# Substitutions in a minibinder against a DUF3224 protein

The target was a DUF3224 domain-containing protein from Candidatus Ornithospirochaeta.

Target sequence: MINSHVRADITTFYGDFPAGFDFTISDDGKIEGVYSFIGYEGSFYGSMTGEETFSVGGVVDSYVGSIEFSISGSYDGKIITGEGITANKGHFTVRGVPVGEL

Starting minibinder: SEEENAAAVAEARGEMPAIIAARGGELARPVEKDRKLSRLVRRLRRKRRRLARLHREAEREETVPEETIEEMRRLVREVAELIERIEERLQ

In silico complex, binder last:
């Protein structure tokens, strides 16, 4: 089981926004954790899809509704990168690092 | 380009302005003891209301003027920055 705390930037049409991801990776490759993004907090879940690749998804619950998102990407041991989409086809990218290691 | 303009309109109609305006509305509550926080909250309330209005107009109208898209870019960033400042002060 691996635990990680990641500080990331979410790059959108409107610019870069900070986000946090706290998660565990089980020995069977399942991922579960909590995100923080512009004051929203929630759970996300997914799995490793390869040795260095992953796919996760979650929901942002807001006053205007629940917005599903998914992120696929990779971690090379130093930098996490990914691409994400929302249910309404909003597109964003993710770039993050584990806290305290870089 | 026409592809860049179409993408900008899609983003103006998308979920990002809506969730930022919604978060701003959740935080824009009256504050009694802290004059700096109260001023930040009032500013947040005004800007998230404006952003929410522009987003509804972008969803509703057949076309979205470039001026509207540029104002939404500014408002999304301003609202997000106010959210961050307010949350840091509430810690």
């Amino acid at each position: 089981m691996i635990n990680s705390h990641v500080r990331a930037d979410i790059t959108t049409f409107y610019g870069d926004f900070p986000a946090g991801f706290d998660f565990t990776i089980s020995d069977d490759g399942k991922i579960e954790g909590v995100y923080s993004f512009i004051g929203y907090e929630g759970s996300f879940y997914g799995s490793m899809t390869g040795e260095e690749t992953f796919s996760v998804g979650g929901v942002v619950d807001s006053y205007v509704g629940s917005i599903e998102f998914s992120i696929s990407g990779s971690y090379d041991g130093k930098i996490i990168t990914g691409e994400g989409i929302t249910a309404n086809k909003g597109h964003f990218t993710v770039r993050g690092v584990p806290v305290g290691e870089l | 380009s026409e592809e860049e303009n179409a993408a900008a309109v899609a983003e103006a109609r998308g979920e990002m302005p809506a969730i930022i305006a919604a978060r701003g509305g959740e935080l824009a509550r009256p504050v009694e003891k802290d004059r700096k926080l109260s001023r930040l909250v009032r500013r947040l309330r005004r800007k998230r209301r404006r952003l929410a209005r522009l987003h509804r107009e972008a969803e509703r109208e057949e076309t979205v003027p470039e001026e509207t898209i540029e104002e939404m870019r500014r408002l999304v960033r301003e609202v997000a920055e106010l959210i961050e400042r307010i949350e840091e002060r509430l810690q």

All structures and binding outcomes here were computed predictions; none was measured experimentally.

Round 1. Relative to the starting design, the first baseline, the binder substitutions P17R and E26G greatly weakened the predicted association. In binder helix 2, Pro17 had rested against target Tyr14, while Glu26 had grazed target Tyr40 and Tyr63. The variant could not be placed reliably. A bulky arginine or a helix-loosening glycine might have been responsible.

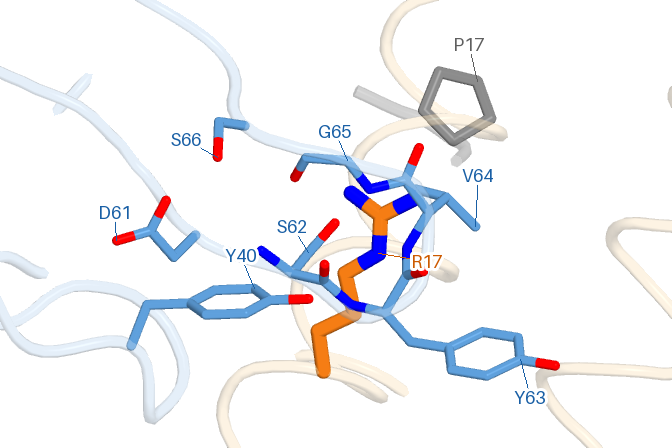
P17R overlaid on the earlier pose, with the old side chain gray, the new one orange, and target residues including Tyr40 and Tyr63 blue. In every panel, a dashed line is a polar contact in that particular model; the discussion ignores those that don't recur across predictions.

Round 2. What E15Q and I83M did to predicted binding was weaken it sharply. Binder Glu15 had lain against target Ile67 and Asn88, hydrogen-bonding to Thr86 and the Asn88 backbone; binder Ile83 had only brushed target Ile38. No dependable pose emerged. Glutamine removed a charge suited to accepting hydrogen bonds, a plausible cause that was not isolated.

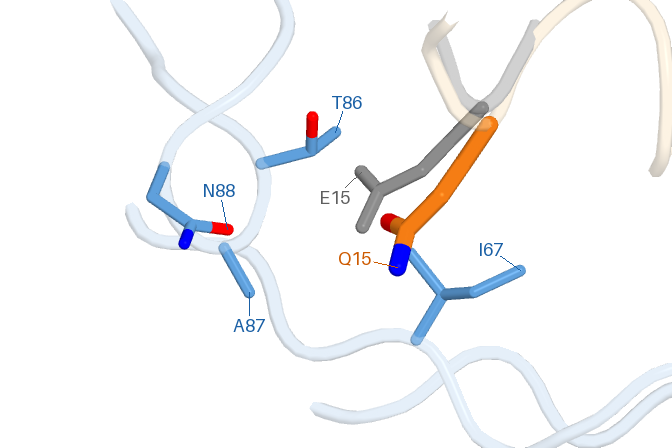
E15Q with target Ile67, Thr86, Ala87 and Asn88.

Round 3. Within the binder, E11K and I83F greatly decreased predicted affinity. Binder Glu11, in helix 1, had leaned on target Phe13 and hydrogen-bonded through its backbone to target Tyr14. With the variant's placement uncertain, the charge reversal could not be separated from the added bulk at binder position 83.

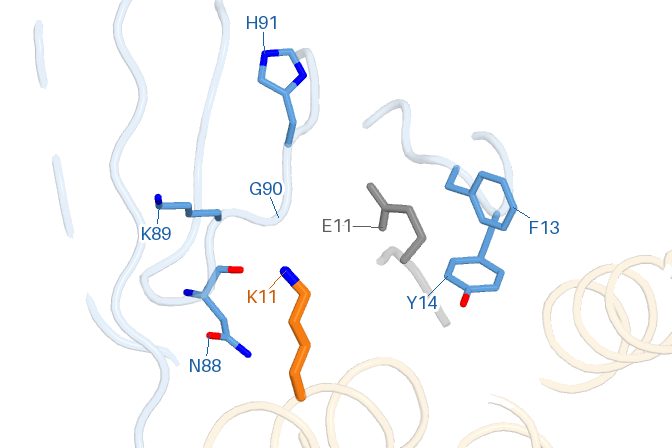
E11K overlaid on the earlier pose, with target Phe13, Tyr14 and His91.

Round 4. It seemed that N5H, A6E, R29N and H55K, placed in the baseline, were highly unfavorable to modelled binding. None of the replaced residues, spread over binder helices 1 to 3, had touched the target consistently, so contacts did not explain why the pose became unreliable.

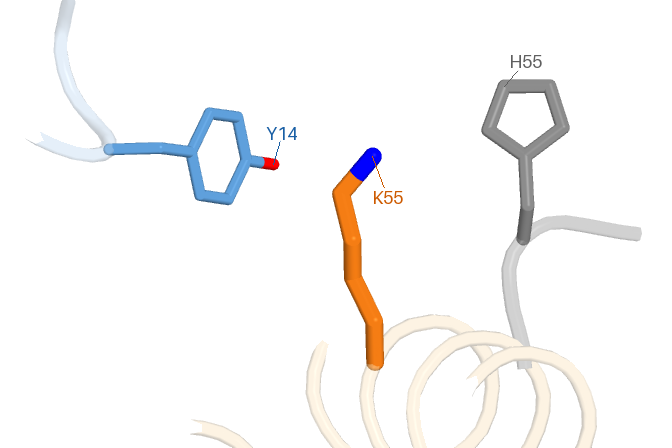
H55K overlaid on the earlier pose, with target Tyr14.

Round 5. Compared with the baseline, A8M, E15Y, M16Q and E87D left the predicted association far weaker. Binder Met16 had nestled among target Thr12, Tyr14, Phe17 and Phe37. Binder Ala8 had met target Phe13, and binder Glu87 had skimmed target Ile38 and Gly39. No trustworthy complex resulted. Polar glutamine may have suited the aromatic cluster poorly, or tyrosine may have disrupted binder position 15's hydrogen bonds.

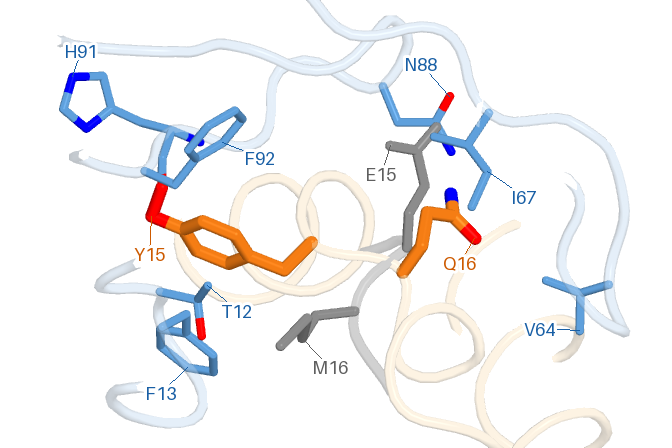
E15Y and M16Q with target residues including Thr12, Ile67, Asn88 and Phe92.

Round 6. The effect of E11L on computed binding was to weaken it severely. The binder lost its well-defined pose, even though leucine might seem a natural partner for target Phe13. This single substitution suggested that binder Glu11 supplied something beyond nonpolar contact, perhaps through its charge.

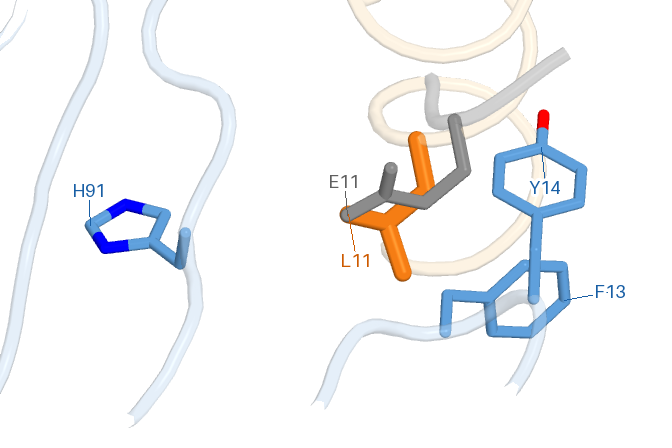
E11L with target Phe13, Tyr14 and His91.

Round 7. In the binder, I19M, I20M, E26Q and I83Q lowered predicted affinity steeply. Binder Ile19 had pressed against target Tyr40 and hydrogen-bonded to it through its backbone, while binder Ile20 had met target Ile38. The new arrangement was uncertain. Flexible methionines may have fitted these surfaces less snugly than branched isoleucines, though the peripheral glutamines could also have contributed.

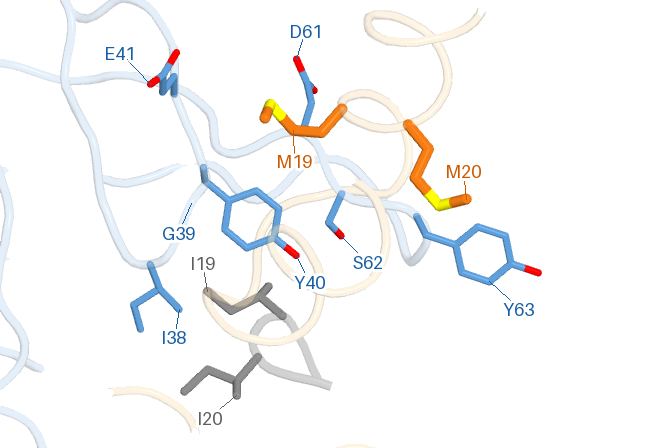
I19M and I20M overlaid on the earlier pose, with target Ile38, Gly39 and Tyr40.

Round 8. Placed in the baseline, E15K, M72F, R73A and A80V appeared very unfavorable to predicted binding. In binder helix 4, Arg73 had lain across target Phe13 and Tyr14 and hydrogen-bonded to the Phe13 backbone. Binder Met72 had grazed target Tyr14, and binder Ala80 had touched target Phe17. No reliable pose remained, possibly from truncating the arginine or reversing the charge at binder position 15.

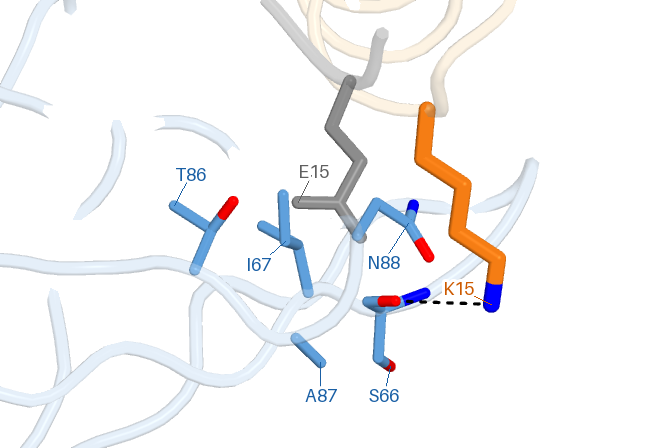
E15K with target Ile67, Thr86, Ala87 and Asn88.

Round 9. Relative to the baseline, E15D and A52E strengthened the predicted association. Binder Asp15 kept glutamate's contacts and added packing against target Thr86, plus hydrogen bonds to target Asn88 and the Ala87 backbone. Binder Arg23 gained a hydrogen bond to the target's Ile38 backbone, while binder Arg77 lost one to the target's Asp16 backbone. Since binder position 52 made no lasting contact, the shorter acid was the likelier cause, though it was not tested alone. Both substitutions entered the baseline.

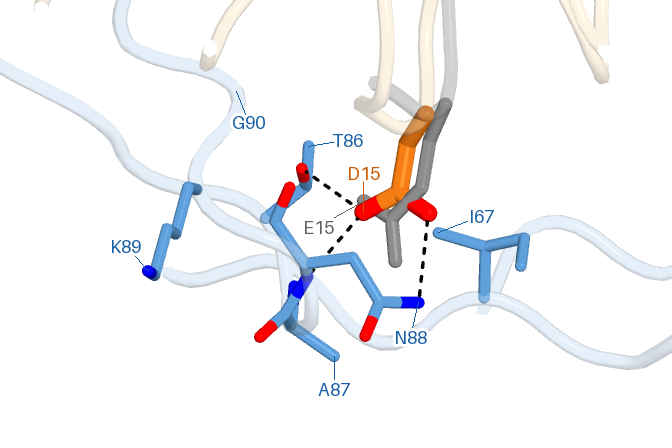
E15D with target Ile67, Thr86, Ala87 and Asn88.

Round 10. What M16W did to modelled binding was strengthen it. Binder Trp16 retained methionine's contacts with target Thr12, Tyr14 and Phe37, reached target Ile10, Gly90 and Phe92, and hydrogen-bonded to the His91 backbone. Binder Ala22 lost contact with target Val64. The indole probably filled this largely nonpolar site better while offering a hydrogen-bond donor. Trp16 was carried forward.

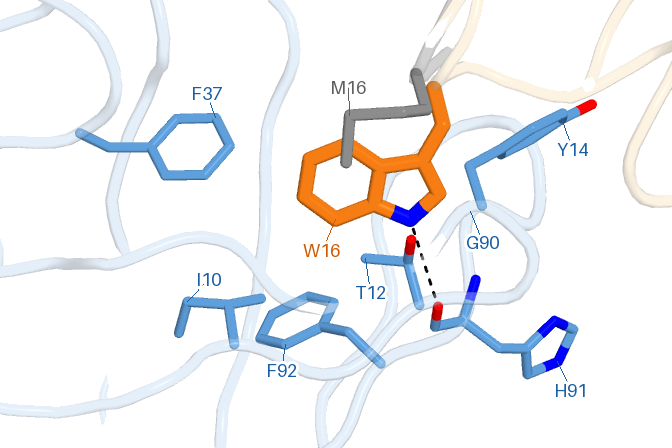
M16W with target Ile10, Thr12, Tyr14, Phe37, Gly90, His91 and Phe92.

Round 11. Within the binder, R85I decreased predicted affinity. Neither side chain at this helix 4 position engaged the target consistently, so the contacts offered no explanation. Binder Arg85 stayed.

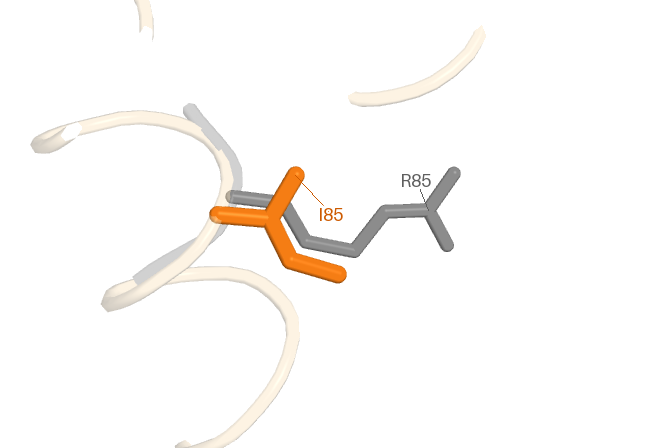
R85I, with no target residue near enough to draw.

Round 12. It seemed that G25L, added to the baseline, was strongly unfavorable to computed binding. Binder Gly25 had made no lasting contact, whereas leucine reached target Tyr63, and binder Arg77 regained its hydrogen bond to the target's Asp16 backbone. These gains did not explain the decline, and the baseline was unchanged.

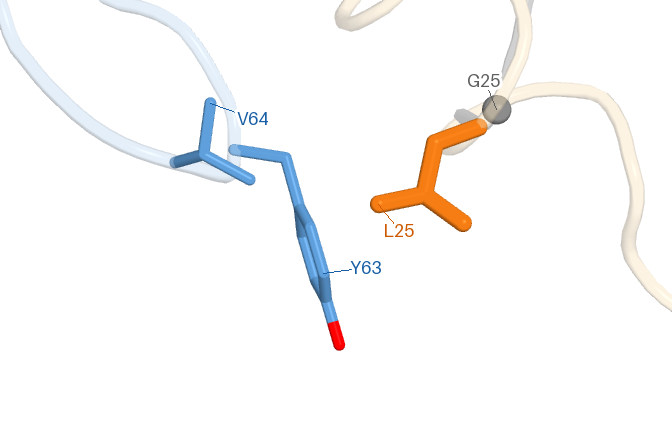
G25L with target Tyr63 and Val64.

Round 13. Against the baseline, W16H greatly weakened the predicted association. Binder Trp16 had spanned a site including target Tyr14, Phe37 and Phe92; with histidine, the binder had no dependable placement. Histidine can also donate a hydrogen bond, but its smaller, more polar ring probably could not replace that packing.

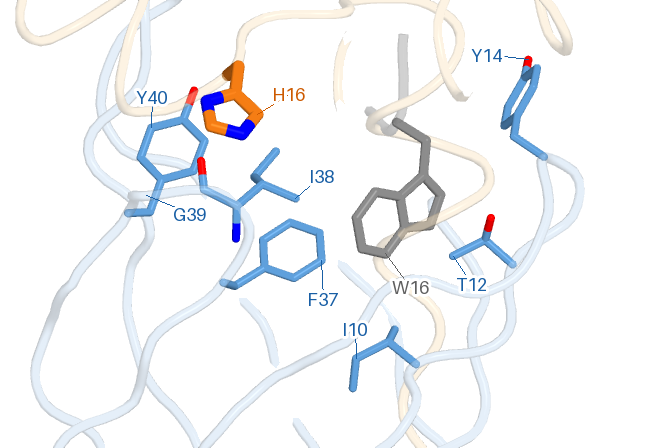
W16H overlaid on the earlier pose, with target Ile10, Thr12, Tyr14 and Phe37.

Round 14. The effect of E11R and E26V on predicted binding was a large loss. By now binder Glu11 also hydrogen-bonded to the side chain and backbone of target His91, while binder Glu26 only skimmed target Tyr40, Ser62 and Tyr63. The pose became uncertain. Losing Glu11 was the likelier cause, consistent with the lysine and leucine variants, although valine might also have destabilized helix 2.

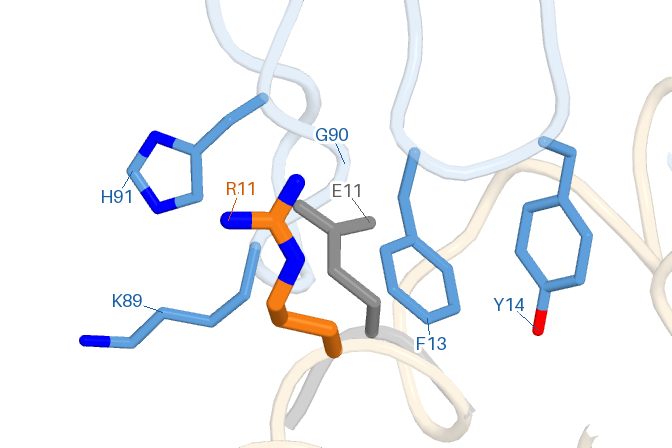
E11R with target Phe13, Tyr14, Lys89 and His91.

Round 15. In the binder, G14S, G25L, R29K and P30K increased predicted affinity. Binder Leu25 and Lys29 both gained contact with target Tyr63, and binder Ala22 recovered target Val64. Binder Ser14, in a loop, lightly touched target Asn88, Lys89 and Gly90, where glycine had brushed only Asn88. Binder position 30 still made no lasting contact, and binder Trp16 lost target Ile10.

G25L alone had fared badly, so its effect apparently depended on its companions. Removing proline may have let helix 2 settle differently, but no single substitution could be credited. All four entered the baseline.

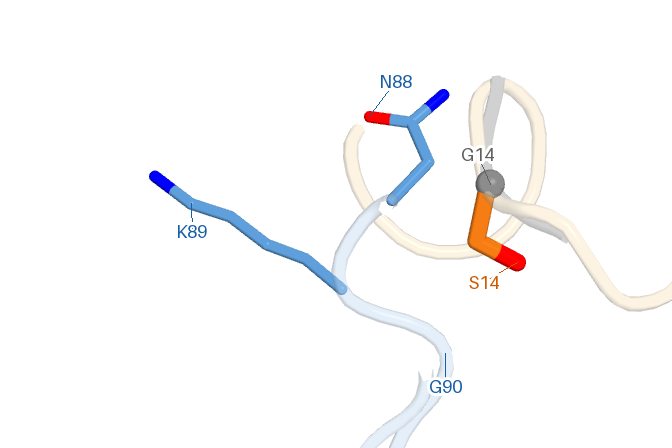
G14S with target Asn88, Lys89 and Gly90.

Round 16. Placed in the baseline, A12P and V76T appeared highly unfavorable to modelled binding. Binder Ala12 had only grazed target Tyr14; proline met target Phe13 and hydrogen-bonded through its backbone to Tyr14. Binder Thr76 kept target Tyr14 and added Phe17. However, binder Ala8 lost target Phe13, and the backbones of binder Glu11 and Arg13 lost hydrogen bonds to target Tyr14 and Asn88, respectively. Proline may have distorted helix 1, or polar threonine may have suited the aromatic rings poorly.

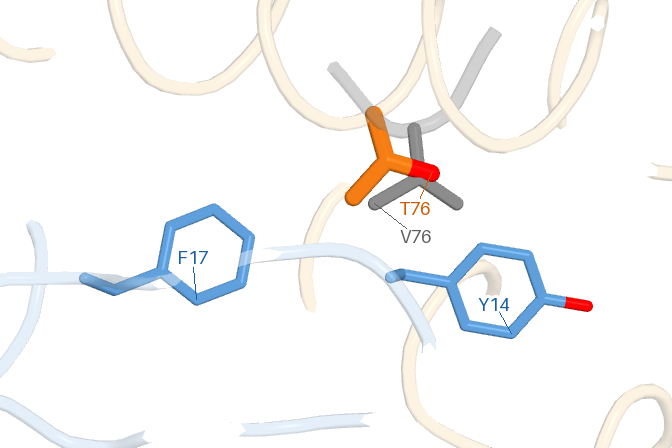
V76T with target Tyr14 and Phe17.

Round 17. Relative to the baseline, R23H weakened the predicted association severely. Binder His23 preserved arginine's hydrogen bonds and its packing against target Gly39 and Tyr40, but not against Ile38. The backbone-to-backbone hydrogen bond between binder Asp15 and target Asn88 also disappeared. Arginine's length may have helped seat helix 2.

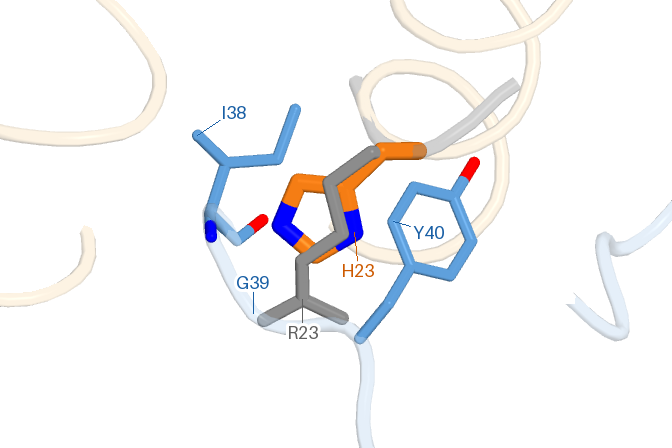
R23H with target Ile38, Gly39 and Tyr40.

Round 18. What A12H did to computed binding was weaken it. Unlike alanine, binder His12 packed against and hydrogen-bonded to target Tyr14, which binder Glu11 now leaned on too. Yet binder Ile69 lost its packing with target Phe13, as did binder Arg73 with target Tyr14. The larger residue perhaps gained its contacts at the expense of helix 4.

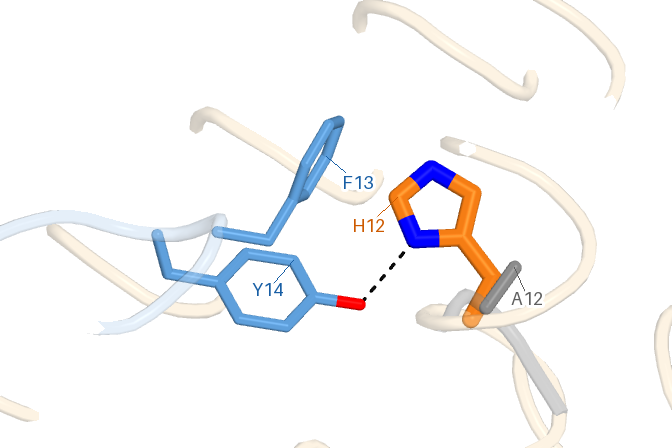
A12H with target Phe13 and Tyr14.

Round 19. Within the binder, E26M left predicted affinity about the same. Methionine lay against target Tyr63 as glutamate had, while binder Ala22 lost target Val64. Charge therefore seemed unimportant at this position, and the substitution was not kept.

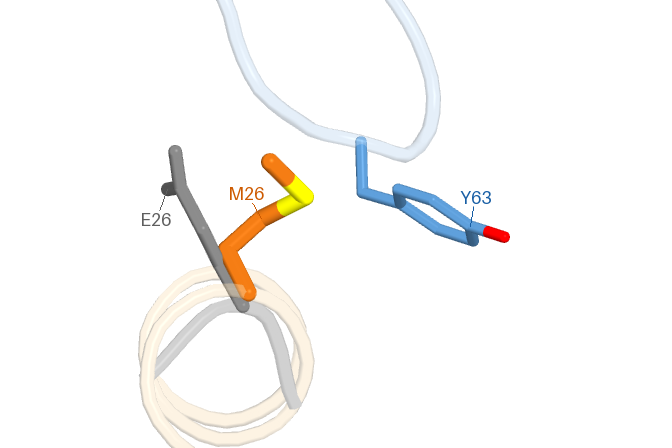
E26M with target Tyr63.

The best design came from round 15 and carried G14S, E15D, M16W, G25L, R29K, P30K and A52E. It was predicted to bind far better than the starting design, with a confidently modelled interface.

Final sequence: SEEENAAAVAEARSDWPAIIAARGLELAKKVEKDRKLSRLVRRLRRKRRRLERLHREAEREETVPEETIEEMRRLVREVAELIERIEERLQ

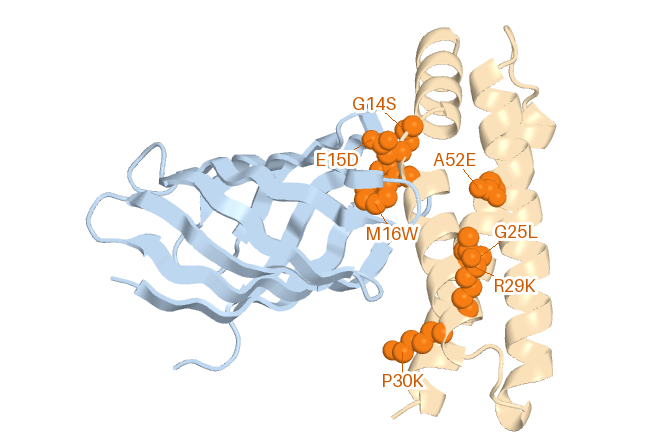
The final complex, with the target pale blue, the binder pale orange, and side chains that differ from the start as orange spheres.

For this target, the predictions favored an interface built around binder helix 2. Position 16 did best with tryptophan, which combined broad packing among target Tyr14, Phe37 and Phe92 with a hydrogen bond to the His91 backbone. Binder position 15 appeared to prefer a short acid facing target Thr86, Ala87 and Asn88. Binder Ile19, Ile20 and the long Arg23 covered target Ile38 to Tyr40, while binder Leu25, Glu26 and Lys29 met target Tyr63, the leucine succeeding only in combination.

In binder helix 1, the predictions favored glutamate at position 11, beside target Phe13 and His91, and a small residue at position 12. Binder Ile69, Arg73, Val76 and Ala80 added packing against target Phe13, Tyr14 and Phe17, though none was tested alone. The predictions argued against replacing binder Glu11, shortening Arg23 to histidine, putting smaller polar residues at position 16 or crowding position 12, and, less certainly, against removing the acid at position 15.